The target is a DUF1353 domain-containing protein from unclassified Candidatus Gastranaerophilales.

Target sequence: MKEIIKYVTFDVTPIVCVRVIETNDTPEVKQEKKDYPFKLHNDVPVHIITNKRAFGFTIPKKYIWNGADIPRLFWRLIGSKTDNAFLTASMVHDYMLENKIDILCRILQHCISMPEYRRLTSLIFREILKNSGENVIKANLMAWSVDIYQIFHKRNWKCQ

Starting minibinder: QPDYLSREQAKEARRALEEFIRENGIRADADLQFSYFPDERRDKRFAYTLVLADVTAADAERIVRAFERIVRRIAR

Folding the sequences together gives this model.
Amino acid sequence: MKEIIKYVTFDVTPIVCVRVIETNDTPEVKQEKKDYPFKLHNDVPVHIITNKRAFGFTIPKKYIWNGADIPRLFWRLIGSKTDNAFLTASMVHDYMLENKIDILCRILQHCISMPEYRRLTSLIFREILKNSGENVIKANLMAWSVDIYQIFHKRNWKCQ
Amino acid sequence: QPDYLSREQAKEARRALEEFIRENGIRADADLQFSYFPDERRDKRFAYTLVLADVTAADAERIVRAFERIVRRIAR
Repeated sequence: MKEIIKYVTFDVTPIVCVRVIETNDTPEVKQEKKDYPFKLHNDVPVHIITNKRAFGFTIPKKYIWNGADIPRLFWRLIGSKTDNAFLTASMVHDYMLENKIDILCRILQHCISMPEYRRLTSLIFREILKNSGENVIKANLMAWSVDIYQIFHKRNWKCQ
Repeated sequence: QPDYLSREQAKEARRALEEFIRENGIRADADLQFSYFPDERRDKRFAYTLVLADVTAADAERIVRAFERIVRRIAR
């Protein structure tokens, strides 16, 4: 039976900041902001319900990500209504990829393979976009762009 | 523990937050975007995301605290 996402829910409003370079930033902080321009400002418990399982995890406050799996199209769209859904979708997606050992081993208890986990992250990403209330064509284009980026950058899924 | 806001409550929260930003002279253009995630099990309550763009870390903290107060006032 194929896994189908029923719900992706959050217990609280995620509060996301697009970081800016500030006058007093050290060179190290400036580089960090360039590498990881997005920052989460609250703990966000995430709940995922599929036709096969229910699980959850908390994305911690101060989590930073770059959406590097999200090409220049995302950067161009950051000031539009679709950017909110994309930032939220990329937050969950990037967190799951960066924390795959913790989530797959501890929370999912090795009940699925790594390829199944990668597919699950993609399905969750698409579900968040679908549920954003955004234009369906735009949402599909952004999800397709993320999938293509993952395909071309598979080797970046190593434990680093 | 914060509750979900209805679509109308989220619009009210956005307006109140925009007013706070204006009244406090926060010069950066904060981009307040809301996404709504339907939750059929909770009588169509929506989760939403607040995105802050083009603000300093200090101004972000001021906005976050104001948003939390506004949500508490609007939600039960």

All structures and effects here come from comparing computed models of the interface, not from measurement.

We begin with p.Val51Leu + p.Leu52Glu + p.Ala53Val, on the binder's second strand. Val51 contacts target Asn84 and Leu87, Leu52 makes backbone hydrogen bonds to target Val16 and Val18, and Ala53 rests against that same Val18. The prediction: probably a far worse binder. No reliable docking emerges, perhaps because a charge disrupts the strand pairing, though the changes cannot be separated.

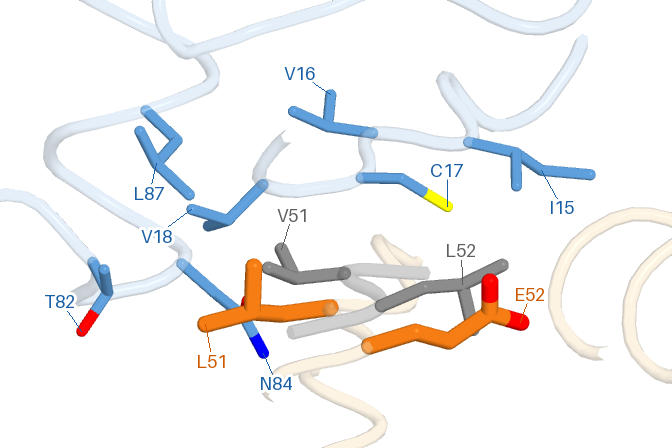
Changes p.Val51Leu + p.Leu52Glu near target Val16, Val18 and Leu87, with old side chains gray, new ones orange and target residues blue. These views use one predicted model apiece and draw its polar contacts as dashes; some don't hold up in repeat predictions, and the text doesn't count them.

In p.Asp39Thr + p.Val51Leu, Val51 changes again, alongside a loop aspartate touching target Thr9. With these engineered in, the target should find a looser partner. Thr39 makes no consistent contact, and Leu51 trades target Asn84 for Val16; either could be responsible.

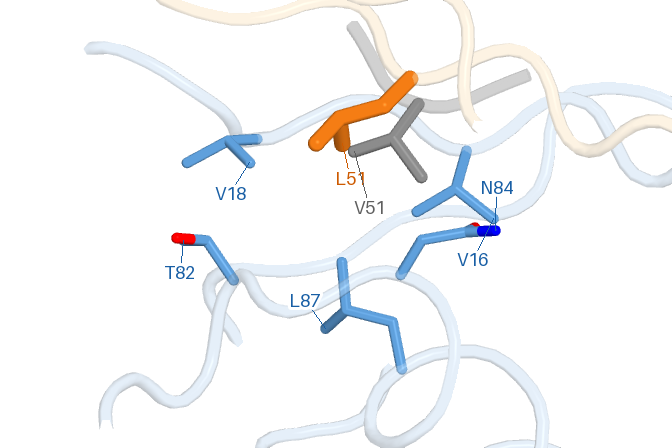
Change p.Val51Leu with target Val16, Asn84 and Leu87.

With p.Tyr4Ala + p.Asp31Asn, replacing a tyrosine hydrogen-bonded to the target's Phe10 backbone and an aspartate without a lasting contact, predicted association seems to hold. The new residues only graze the target, so the tyrosine's bond looks dispensable.

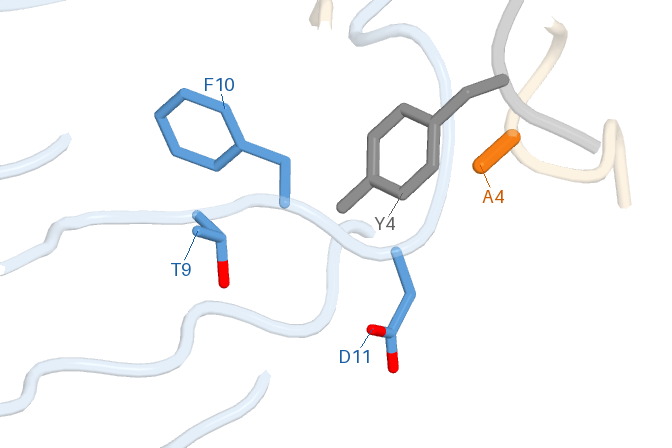
Change p.Tyr4Ala beside target Phe10 and Asp11.

Next, p.Leu52Glu + p.Val55Gln alters the strand-pairing leucine and a loop valine brushing target Cys17 and Val20. The model's verdict: probably a much worse binder. Again it cannot place the binder reliably, and Glu52 is the common suspect.

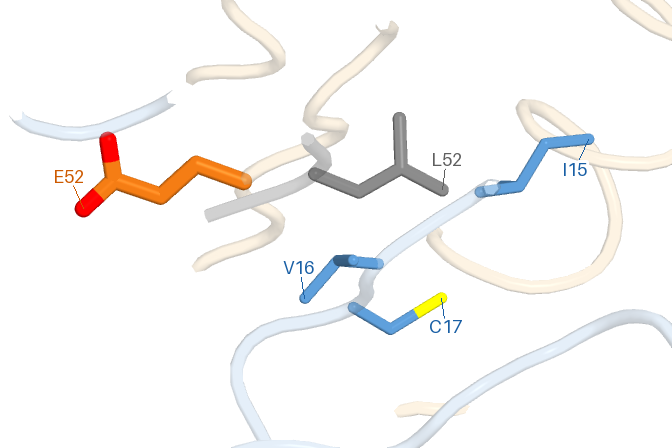
Change p.Leu52Glu near target Ile15, Val16 and Cys17.

The single change p.Ala53Leu enlarges the side chain against target Val18. The target is predicted to find this a far tighter partner, and it becomes the current lead. Leu53 keeps that contact, while binder Asp54 gains a backbone hydrogen bond to the same valine. The larger hydrophobe probably covers Val18 better and helps extend the pairing.

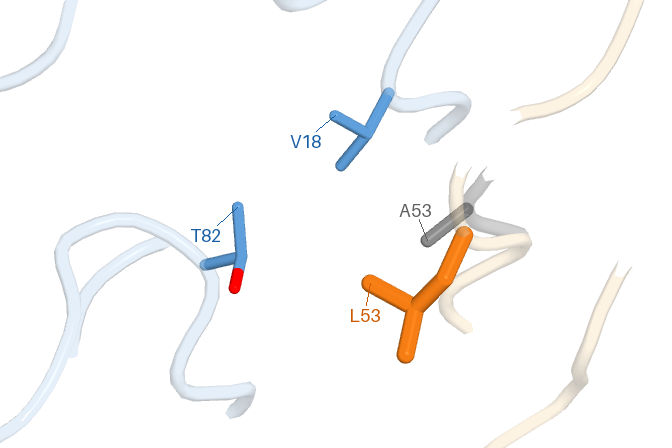
Change p.Ala53Leu with target Val18 and Thr82.

Tyr48 now only skims target Thr13 and Pro14. With p.Tyr48Trp, modelled association seems to deteriorate. Tryptophan does pack against target Thr13, so the contacts leave the loss unexplained.

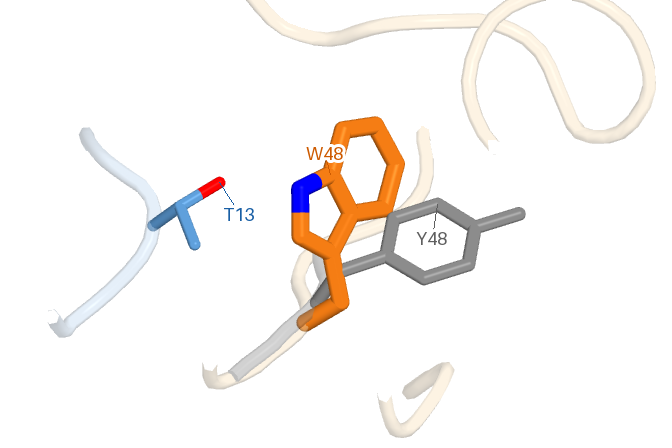
Change p.Tyr48Trp beside target Thr13.

Then comes p.Val55Leu + p.Ala60Glu. In the current lead, Val55 lies against target Cys17 and pairs its backbone with target Val18 and Val20; Ala60, on the second helix, just reaches that cysteine. The prediction: probably a far worse binder. Glu60 gains a salt bridge to target Lys39 and a hydrogen bond to target His41, but Leu55 loses its backbone bonds, which may outweigh both.

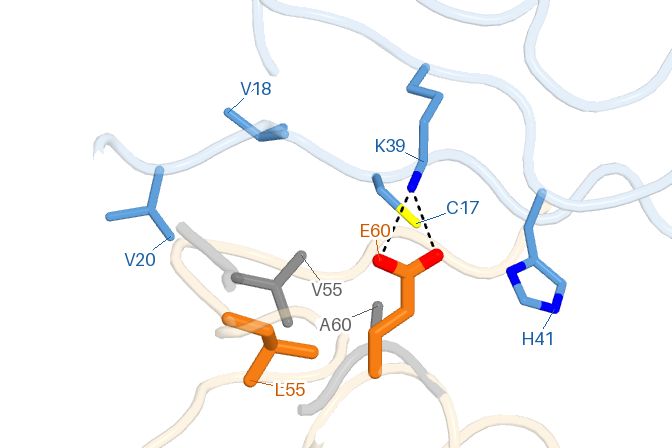
Changes p.Val55Leu + p.Ala60Glu among target Cys17, Val18, Val20, Lys39 and His41.

Pro2 has no stable contact in the current lead. If p.Pro2Ile is introduced, the target should find an essentially unchanged partner. Isoleucine only brushes target Asp11 through Thr13, presumably burying little surface.

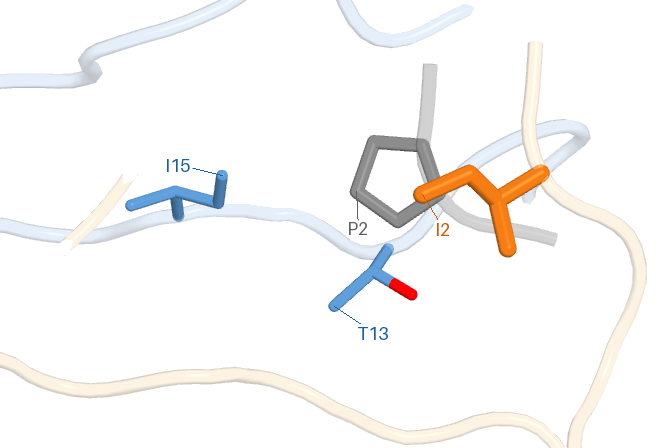
Change p.Pro2Ile near target Thr13 and Ile15.

With p.Leu52Lys, at a leucine that pairs with the target strand and packs against its Cys17, predicted association deteriorates sharply. No dependable complex forms. This change stands alone, and suggests that the site tolerates positive charge no better than negative.

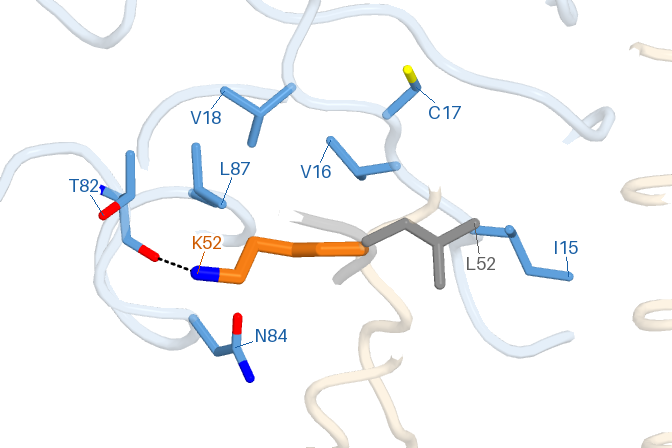
Change p.Leu52Lys near target Val16, Cys17 and Val18.

In p.Phe34Pro + p.Ala60Glu, both old residues make only glancing contacts, Phe34 with target Asn131 and Ser132, Ala60 with target Cys17. The computed verdict is a probably better binder, and both changes enter the current lead. Pro34 hardly reaches the target, whereas Glu60 again bonds to target Lys39 and His41, now with binder Val55 intact. Charge complementarity is the likelier explanation, although the proline may contribute.

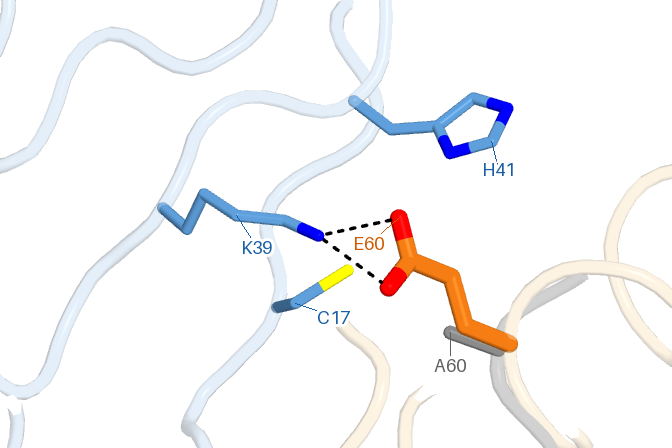
Change p.Ala60Glu with target Cys17, Lys39 and His41.

The change p.Tyr48Phe removes the hydroxyl from the ring skimming target Thr13 and Pro14. The target is expected to find a looser partner. The contacts stay the same and offer no explanation, though neither replacement tried here keeps tyrosine's hydroxyl.

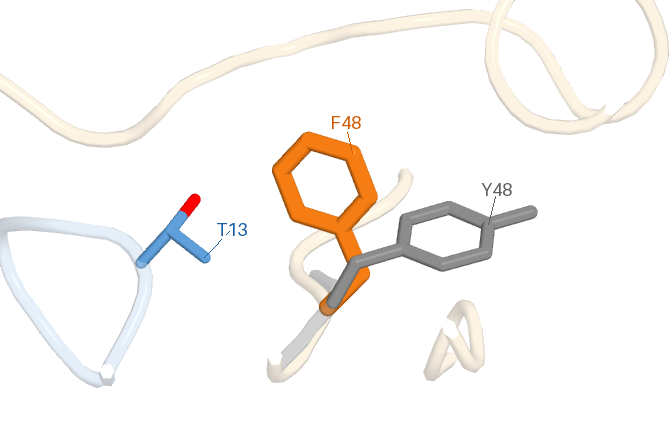
Change p.Tyr48Phe beside target Thr13.

With p.Tyr36Phe + p.Glu60Arg, affecting a first-strand tyrosine against target Tyr7, Val8 and Asn131 and the salt-bridging glutamate, modelled association deteriorates greatly. Phe36 moves to target Thr9. Arg60 still packs but loses both polar bonds, and plausibly repels target Lys39; the ring's share is unknown.

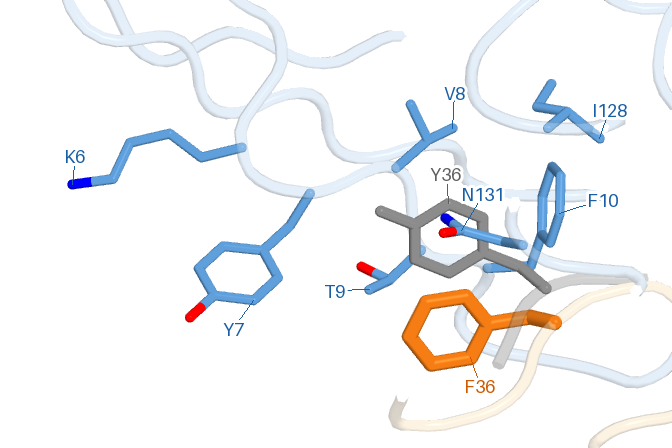
Change p.Tyr36Phe among target Tyr7, Val8, Thr9 and Asn131.

Next is p.Ser35Val + p.Pro38Lys + p.Thr56Arg. Ser35 lightly touches target Phe10, Thr88, Ile128 and Ser132, Pro38 grazes target Tyr7, and Thr56 rests on target Glu22. The prediction: probably a better binder, so the current lead takes all three. Val35 packs against target Phe10 and Thr88, Arg56 spans target Val20 and Glu22, and Lys38 finds no steady partner. Binder Tyr36 also gains a hydrogen bond to the target's Phe10 backbone. Better hydrophobic packing may help, but no change is tested alone.

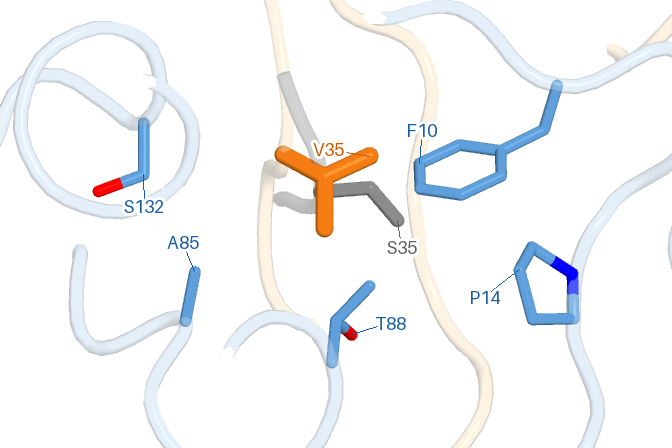
Change p.Ser35Val with target Phe10 and Thr88.

The set p.Asp3Ser + p.Pro34Lys + p.Arg56Lys replaces residues that, respectively, brush target Thr13, contact target Asp83 and span target Val20 and Glu22. The target should find this partner about unchanged. Ser3 gains a backbone hydrogen bond to target Thr13 while both lysines lose packing, so small effects may cancel. The current lead stays.

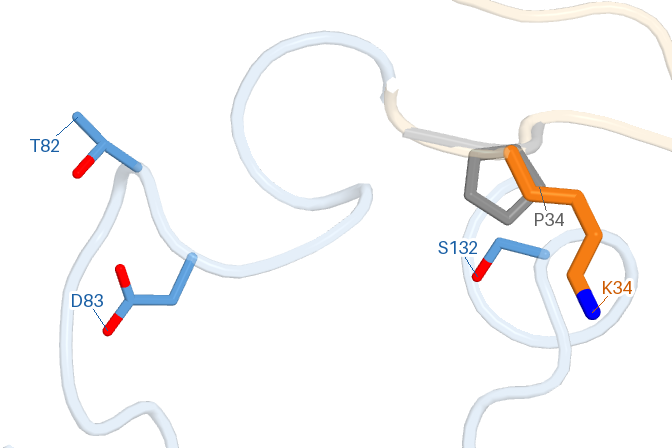
Change p.Pro34Lys near target Asp83 and Ser132.

In p.Pro2Tyr + p.Pro34Arg + p.Leu50Gln, Pro2 by now contacts target Asp11 and Val12, and Pro34 target Asp83. Leu50 pairs its backbone with target Pro14 and Val16 and packs against target Ile15. Predicted association deteriorates markedly. The binder shifts, and Gln50 keeps neither pairing nor packing. Since both prolines have been replaced before without evident cost, the polar glutamine is the likeliest cause.

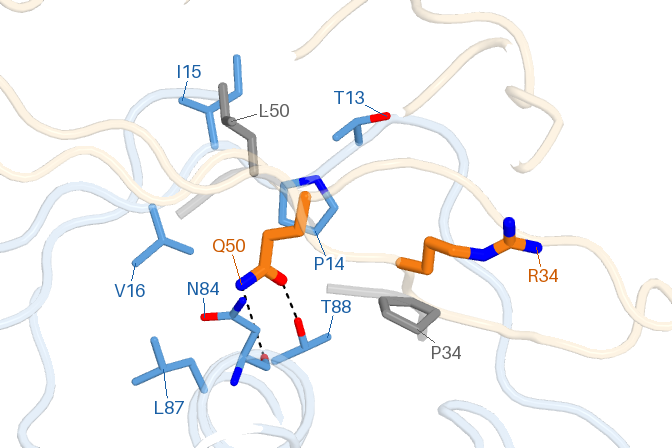
Changes p.Leu50Gln + p.Pro34Arg near target Pro14, Ile15, Val16 and Asn84.

Both pairing leucines change in p.Gln1His + p.Leu50Ala + p.Leu52Met, along with Gln1, whose backbone bonds to target Asp11. The model's verdict: probably a far worse binder. The binder moves and His1 loses that bond. Ala50 and Met52 keep their backbone bonds, but Ala50 gives up target Ile15, and Met52 leaves target Cys17 for it. Pairing apparently needs side chains that fit as well.

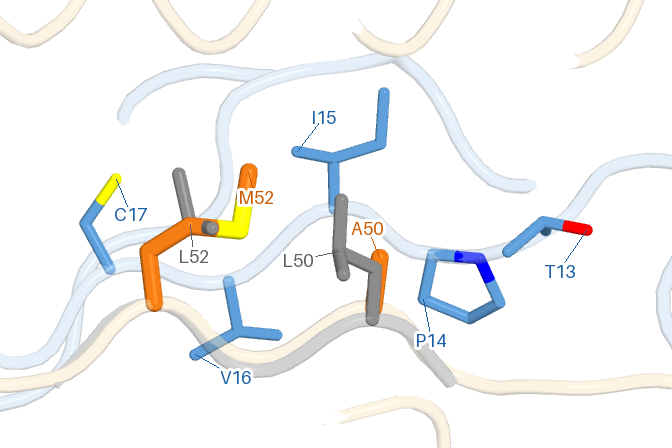
Changes p.Leu52Met + p.Leu50Ala along target Pro14 through Cys17.

The pair p.Leu50Asn + p.Glu61Tyr alters the leucine on target Ile15 and a helix glutamate hydrogen-bonded to target His41. The target is predicted to find a much looser partner. The binder shifts again, Asn50 merely grazes target Pro14, and Tyr61 loses contact. Every replacement of Leu50 has sacrificed its hydrophobic packing, a plausible common cause, though none came alone.

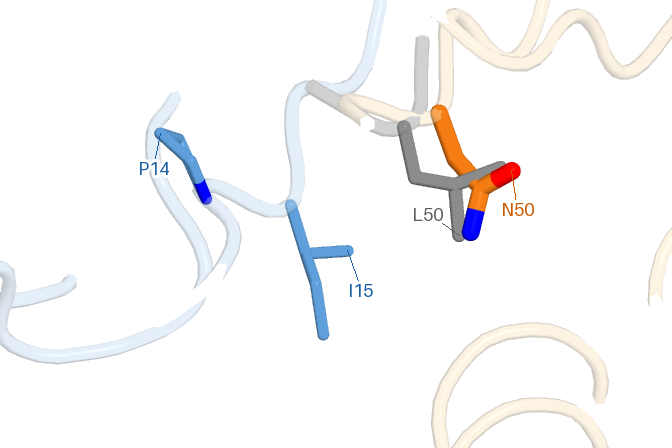
Change p.Leu50Asn beside target Pro14 and Ile15.

With p.Arg7Phe + p.Val55Ile, replacing a first-helix arginine salt-bridged to target Asp83 and the valine against target Cys17, modelled association seems to hold. The bridge disappears, but Ile55 keeps the packing and bonds through its backbone to target Val18 and Val20. Unlike leucine, isoleucine shares valine's beta branching, which may favor the extended backbone.

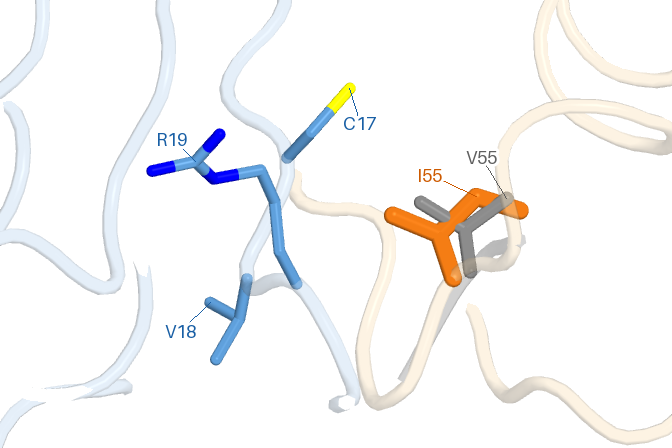
Change p.Val55Ile with target Cys17, Val18 and Arg19.

In p.Leu52Asn + p.Glu60Arg, the leucine on target Cys17 changes together with the glutamate bonded to target Lys39 and His41. The prediction: probably a far worse binder. No reliable docking remains, consistent with losing both a hydrophobic anchor and a complementary charge.

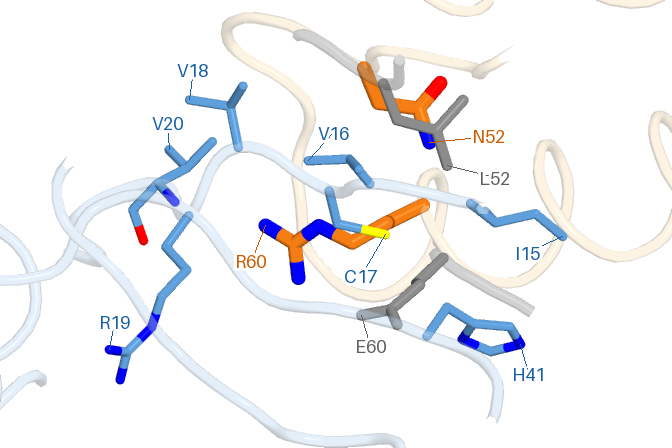
Changes p.Leu52Asn + p.Glu60Arg near target Val16, Cys17, Val18 and His41.

The best design overall carries p.Phe34Pro + p.Ser35Val + p.Pro38Lys + p.Ala53Leu + p.Thr56Arg + p.Ala60Glu. Its interface is confidently modelled, and it is predicted to bind far better than the start.

Final sequence: QPDYLSREQAKEARRALEEFIRENGIRADADLQPVYFKDERRDKRFAYTLVLLDVRAADEERIVRAFERIVRRIAR

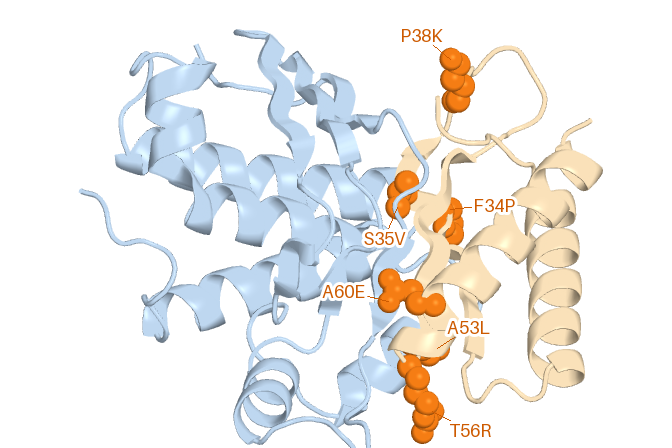
The final complex, with the target pale blue, the binder pale orange and side chains that differ from the start as orange spheres.

The predictions favor a binder that pairs its backbone with the target from Pro14 to Val18 and covers that stretch with hydrophobic side chains: binder Leu50 on target Ile15, Leu52 on Cys17, Leu53 on Val18, and a beta-branched valine or isoleucine at binder position 55. Leu53 is the only gain shown in isolation. With less certainty, they favor binder Glu60 facing target Lys39 and His41, and binder Val35 against target Phe10 and Thr88. Binder tyrosines 48 and probably 36 are best kept, while positions 2, 4, 7, 34 and 56 appear more forgiving. The things to avoid in the binder are charged or polar residues at 50 and 52, alanine at 50, and probably leucine at 55 and arginine at 60.